A tyrosine near the C-terminus of the target, a DUF6630 domain-containing protein from Providencia, marked one edge of a site that also offered a loop tryptophan and several acidic side chains. A 64-residue helical minibinder was edited against this site, and each trial was compared with the reference, the best design up to that point. Every structure and binding outcome described here was computed, and none was measured.

Target sequence: MQGMKPETAELYNEIMPAITELAKLLNPNSQENIATDIASFEEELKELIDEDEEGFVDSVENEDLGFIMADLVVRSNMGNSFWIDWKDSESAIGFLKNALDIADIDIQLDFGVDNPQNSLRPDQIFVRANQQLQALSYYLLGLDSGNDAYHEILIPADIFEPFMSIMEQFNVMVDLNDEEVDYSEYE

Starting binder and first reference: MKDFDDEDKEIIYKLANKFLSYYKKTGDLEYIIARSPYWKRPYGYEQGRKIFKTALEIVKEELQ

Modelled complex:
Amino acid sequence: MQGMKPETAELYNEIMPAITELAKLLNPNSQENIATDIASFEEELKELIDEDEEGFVDSVENEDLGFIMADLVVRSNMGNSFWIDWKDSESAIGFLKNALDIADIDIQLDFGVDNPQNSLRPDQIFVRANQQLQALSYYLLGLDSGNDAYHEILIPADIFEPFMSIMEQFNVMVDLNDEEVDYSEYE
Amino acid sequence: MKDFDDEDKEIIYKLANKFLSYYKKTGDLEYIIARSPYWKRPYGYEQGRKIFKTALEIVKEELQ
């Protein structure tokens, strides 16, 4: 990272301690997973800076840092996270089942319809999944990257408050997946 | 817009600008609608609903 501007270094040094705290929250029982999450995020962050240092620094003034942080957290596979194309209901179900397997959650989600991949949008799938997961002391949360994709993370409920504190620090917009949209309202 | 005080008008225009940015990336207003619960939350359900719908209508007019 030779040639890093002072303001880039300042922001980098604010981000990495918070990411270290996040990795510990997401991986309370695995020092190996903590180290992997930190290294993966740092690699993605350095690559972003190498490609567009000015855009990175300007993201604070432009109120885009939260979008960047959401993207980096999920693309670096921190914790139990995934992303899908915003219209891809089949992938939403598939990645959601994978997230449940990773968390060792043994339930069959009930979406209220026979073929949810054909009749539900990804946002509806996530809301209905989150309702059932909350009964098991989990939250399925969306992190808004400002892109045409859903970035989701499955977390234990007992880390919700410190997780949200970190998200708030960088203005990451978190979708609580707590309200199903009535699309007829917007026609 | 005449039904909103100055603070709410400022919020509405700020949201409309964010929505235009999303549209430039996605080409589709449906993504913005899919996230409507998030955009409404800071302003309460009823007021947030009015603010969100107004901002969305501004974007729709700009895209015509």
């Amino acid at each position: 990272m030779q040639g890093m501007k002072p303001e880039t270094a300042e922001l980098y040094n604010e981000i990495m301690p918070a990411i270290t705290e996040l990795a510990k929250l997401l991986n309370p029982n695995s020092q190996e997973n903590i180290a992997t999450d930190i290294a993966s995020f740092e690699e993605e962050l350095k690559e972003l800076i190498d490609e567009d240092e000015e855009g990175f620094v300007d993201s604070v003034e432009n109120e885009d840092l939260g979008f960047i942080m959401a993207d980096l957290v999920v693309r670096s596979n921190m914790g139990n996270s995934f992303w899908i194309d915003w219209k891809d209901s089949e992938s939403a179900i598939g990645f959601l089942k994978n997230a449940l397997d990773i968390a060792d959650i043994d339930i069959q989600l009930d979406f209220g319809v026979d073929n949810p991949q054909n009749s539900l949008r990804p946002d509806q799938i996530f809301v209905r999944a989150n309702q059932q997961l909350q009964a098991l002391s989990y939250y399925l949360l969306g992190l808004d990257s400002g892109n045409d994709a859903y970035h989701e993370i499955l977390i234990p409920a007992d880390i919700f408050e410190p997780f949200m504190s970190i998200m708030e620090q960088f203005n990451v917009m978190v979708d609580l997946n707590d309200e199903e949209v009535d699309y007829s309202e917007y026609e | 817009m005449k039904d909103f005080d100055d603070e709410d008008k400022e919020i509405i225009y700020k949201l409309a600008n964010k929505f235009l940015s999303y549209y430039k990336k996605t080409g589709d207003l449906e993504y913005i609608i899919a996230r409507s619960p998030y955009w409404k939350r800071p302003y309460g359900y009823e007021q947030g609903r009015k603010i969100f719908k107004t901002a969305l209508e501004i974007v729709k007019e700009e895209l015509q």

Trial 1 changed E to L at position 30, R to F at position 35 and R to N at position 49, and the variant was predicted to bind more weakly. In the reference, these residues formed salt bridges with target R121, D144 and E185, respectively. The variant could not be placed reliably on the target. Lost charge pairing may have contributed, but no single edit could be blamed.

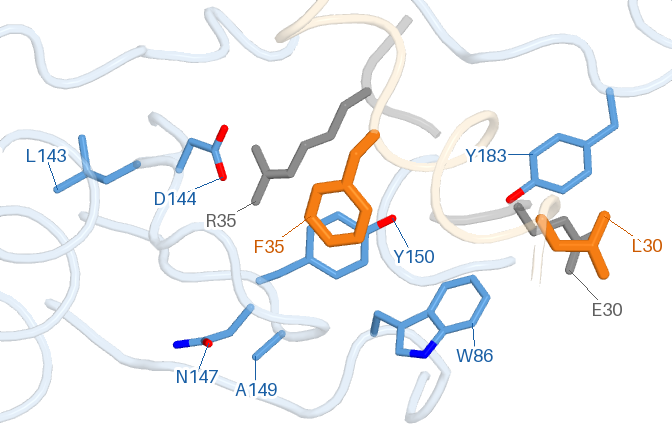
R to F at position 35 and E to L at position 30 near target W86, D144 and Y150, with old side chains gray, new ones orange and target residues blue. Dashes in these pictures mark polar contacts in a single prediction; the description keeps to bonds found in a majority of the models.

Trial 2 combined A to N at position 34 with L to A at position 56, and predicted affinity decreased. Binder A34 had rested against target D123, while binder L56 only grazed target Y186. The model found no dependable binding arrangement, leaving the cause unresolved.

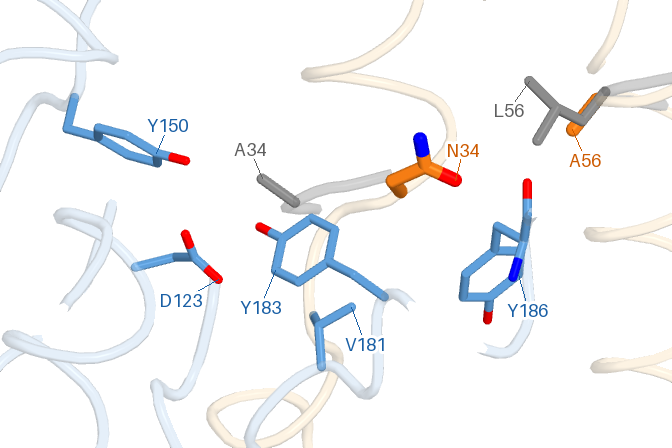
A to N at position 34 and L to A at position 56, overlaid on the earlier pose, with target D123, Y150 and Y186.

In trial 3, P to Y at position 42 was predicted to strengthen binding. Neither side chain touched the target consistently. Elsewhere, binder T26 gained contact with target W86, and binder Y31 stopped packing against target N147. Because position 42 lies in the second helix, removing proline may have eased the backbone geometry. The variant became the reference.

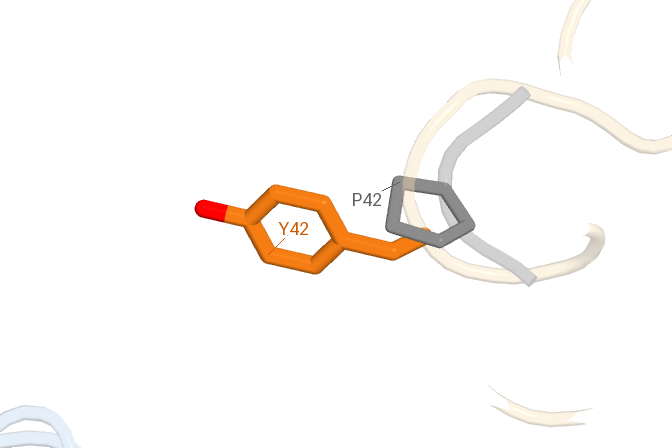
P to Y at position 42, with no target residue near enough to be drawn.

Trial 4 made L to A at position 56 alone, and the design was predicted to bind far more weakly. In the current reference, this third-helix leucine lay against target Y186; with alanine, no reliable complex emerged. Its bulk probably supported the aromatic contact, the binder's own fold, or both.

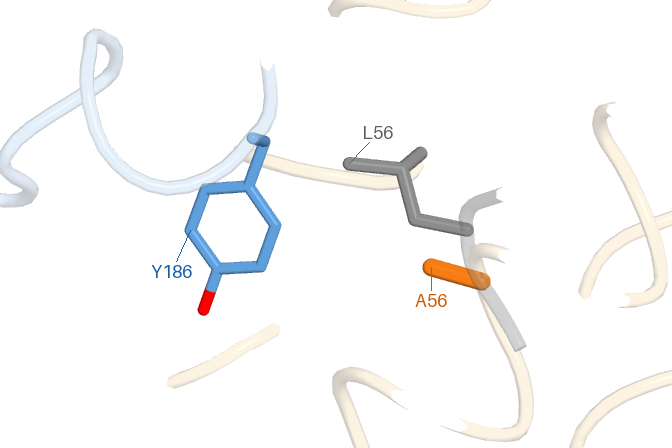
L to A at position 56 beside target Y186.

Y to R at position 38, in trial 5, made the design less likely to bind, by the model. The tyrosine had packed against target M173 and V174. Arginine kept the M173 contact and formed salt bridges with target D144 and D175, but lost V174. This patch apparently suited an aromatic ring better than a charge, despite the neighboring acids.

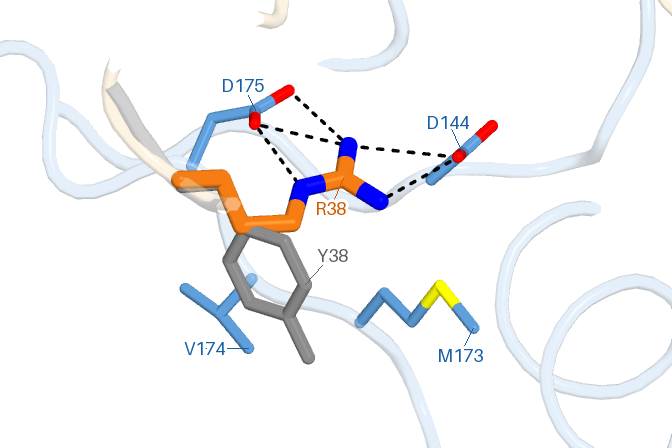
Y to R at position 38 among target D144, M173, V174 and D175.

Trial 6 paired K to R at position 18 with Y to F at position 31, and predicted affinity increased. In the first helix, R18 kept the lysine's contact with target F67 and added a salt bridge to target D64. Binder F31 gave up hydrogen bonds to the target backbone at N147 and A149, but stayed against W86 and Y150 and reached D148. The ring thus seemed to matter more than its hydroxyl. Both edits were kept, with their separate effects unknown.

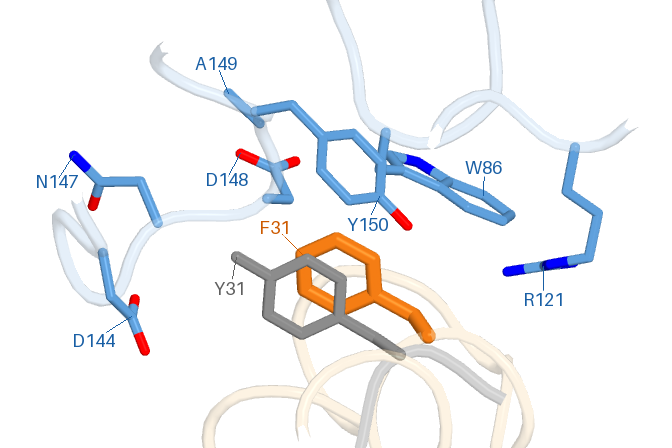
Y to F at position 31 with target W86, N147, D148, A149 and Y150.

Trial 7, Y to L at position 22, gave a design predicted to bind more tightly. The tyrosine had hydrogen-bonded to target D144 and touched G146, whereas leucine lay against N147 and D148. Binder K14 also traded its salt bridge with target E63 for one with D64. The smaller side chain may have let the first helix settle better against the target loop. This design became the reference.

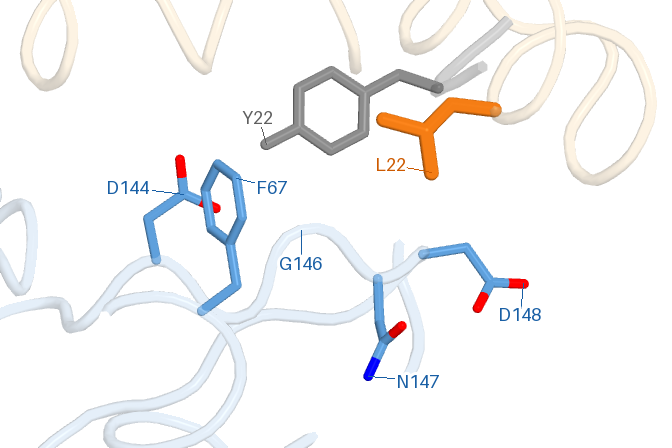
Y to L at position 22 near target D144, G146, N147 and D148.

In trial 8, E to K at position 30 and R to N at position 41 together were predicted to strengthen binding. Binder K30 still lay against target R121 and Y183 but lacked the glutamate's salt bridge to R121. Binder N41 lost the arginine's salt bridge with target E168 and only brushed V174 and L176. These contacts did not explain the gain. Both edits were carried forward.

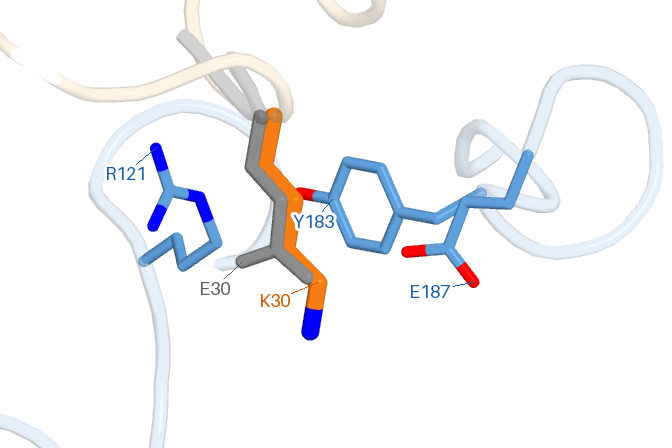
E to K at position 30 with target R121, Y183 and E187.

Trial 9 changed Y to F at position 38 and N to Q at position 41, leaving predicted affinity about the same. Phenylalanine reproduced the tyrosine's packing against target G142 to D144 and M173 to D175, suggesting that the hydroxyl was dispensable. Glutamine made firmer contact with target L176 without evident benefit. Neither edit was adopted.

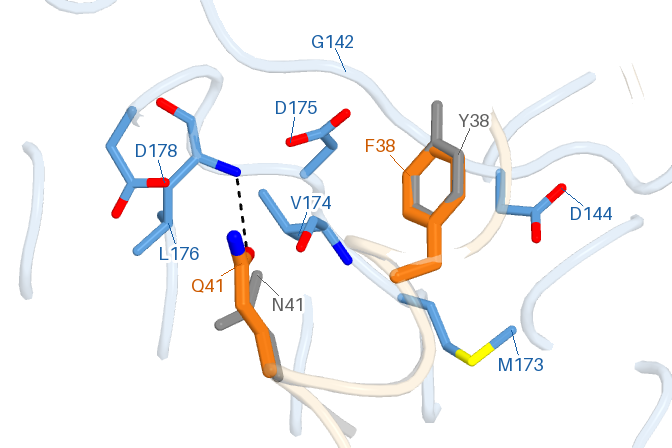
Y to F at position 38 and N to Q at position 41 with target D144, M173, V174 and L176.

R to K at position 35, in trial 10, had little effect on predicted binding. Both side chains formed a salt bridge with target D144, so either positive group appeared adequate. The reference kept its arginine.

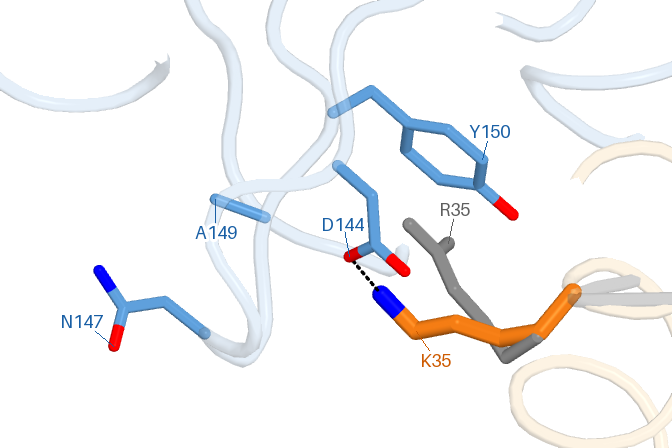
R to K at position 35 near target D144 and Y150.

Trial 11 introduced A to L at position 34, which was predicted to weaken binding. Alanine had touched only target D123, and leucine also reached R121, V181 and Y183. However, binder D28 lost its salt bridge with target R121, and binder K30 lost contact with the same arginine. The branched, nonpolar side chain may have displaced R121, at a cost exceeding the value of the added packing.

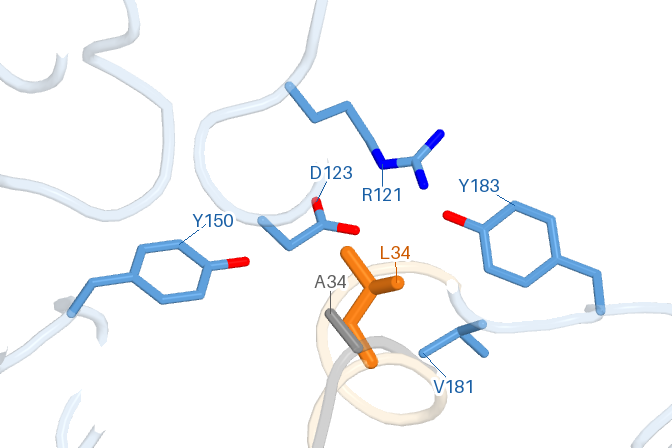
A to L at position 34 among target R121, D123, V181 and Y183.

Trial 12 combined I to G at position 33, Y to Q at position 42 and K to F at position 53, and the design was less likely to bind, by the model. Isoleucine had packed against target Y183 and Y186, whereas glycine hardly reached the target. Binder Q42 kept the contact with target M173 that tyrosine had by then acquired and added a hydrogen bond to N171. Binder F53 stayed on target Y186 and also touched E185, but binder K60 lost its hydrogen bond to the Y186 backbone. Glycine, which removes packing and tends to destabilize helices, was a plausible but unproven cause.

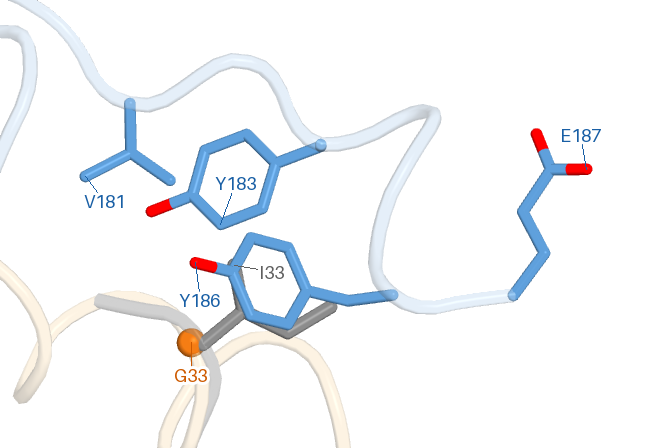
I to G at position 33 with target V181, Y183 and Y186.

With K to L at position 30, in trial 13, predicted affinity was essentially unchanged. Leucine lay against target R121 and Y183 just as lysine had, suggesting that the positive charge was not needed here. The reference was retained.

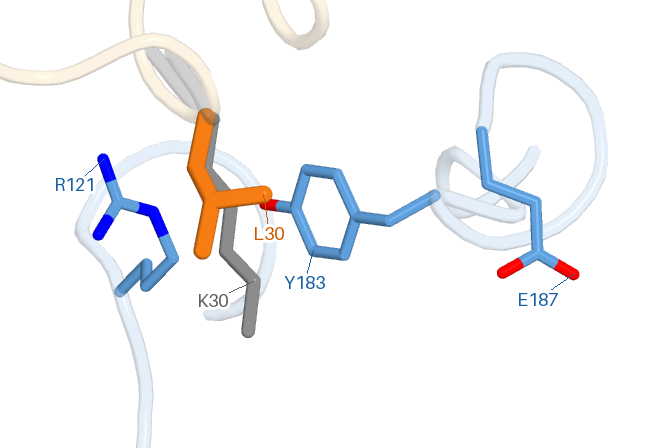
K to L at position 30 beside target R121 and Y183.

Trial 14 made R to K at position 35, Y to F at position 38 and W to V at position 39, and the variant was predicted to bind more tightly. Each new residue kept its predecessor's contacts, including that of position 39 with target M173. Elsewhere, binder F31 reached target A149, and binder Y42 hydrogen-bonded to target N171. The first two edits had appeared in neutral trials, which pointed toward valine or the combination, but valine was never tested alone. All three entered the reference.

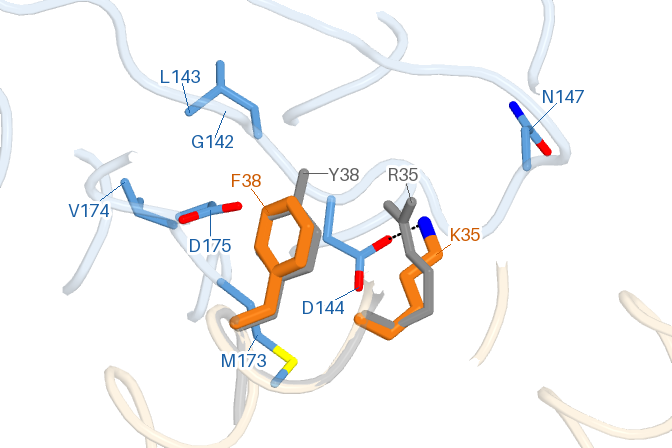
Y to F at position 38 and R to K at position 35 with target G142, D144, M173 and V174.

In trial 15, A to Q at position 34 with K to E at position 40 left the design about as likely to bind, by the model. Glutamine kept the contact with target D123 and added Y150, so this position could apparently accept a longer, flexible, polar side chain. Position 40 only skimmed target Y186 with either charge. The edits were not kept.

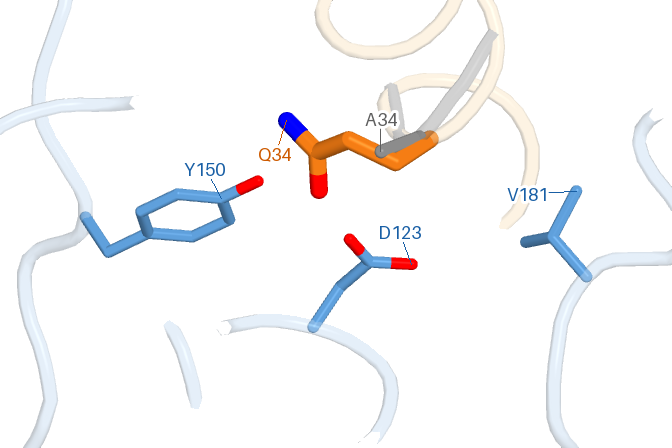
A to Q at position 34 near target D123, Y150 and V181.

Trial 16, K to S at position 60, was predicted to bind about as tightly as the reference. Lysine had hydrogen-bonded to the backbone of target Y186, while serine made no lasting contact. That bond probably contributed little, and the reference stood.

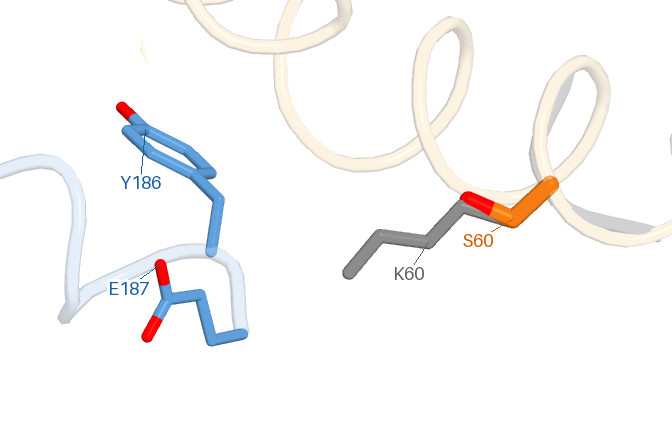
K to S at position 60 near target Y186 and E187.

The best design was that of trial 14, which accumulated the edits of trials 3, 6, 7, 8 and 14. It was predicted to bind far more tightly than the starting binder, with a confidently modelled interface.

Final binder: MKDFDDEDKEIIYKLANRFLSLYKKTGDLKFIIAKSPFVKNYYGYEQGRKIFKTALEIVKEELQ

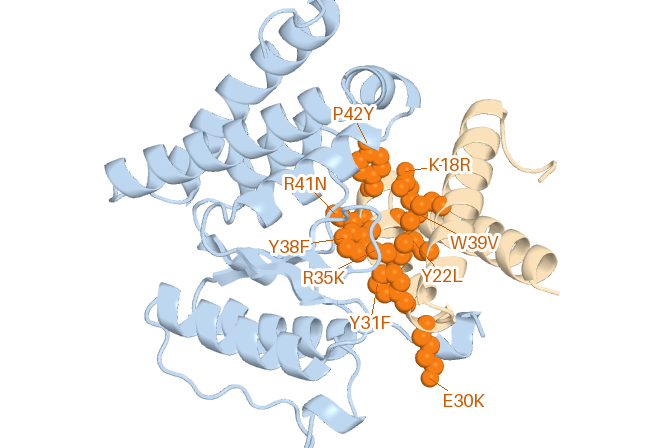
The whole final complex, with the target pale blue, the binder pale orange and side chains that differ from the start shown as orange spheres.

Overall, the predictions favored an interface carried by nonpolar side chains, mostly on the binder's second helix. They preferred aromatic rings at binder position 31, against target W86 and Y150, and at position 38, against target M173 and V174, with no hydroxyl needed on either. Leucine suited binder position 22 beside target N147 and D148, and tyrosine was preferred to proline at 42. Binder I33, F52 and L56 packed against target Y186. Around these contacts, the best design paired binder R18 with target D64, binder D28 with target R121, and a positive residue at binder position 35 with target D144. Binder positions 30 and 60 were tolerant.

The predictions disfavored shrinking binder L56, replacing the ring at 38 with arginine and placing leucine at 34, where alanine sufficed. Glycine at 33, asparagine at 34 and phenylalanine at 35 were also suspect, though each was tested only alongside other edits.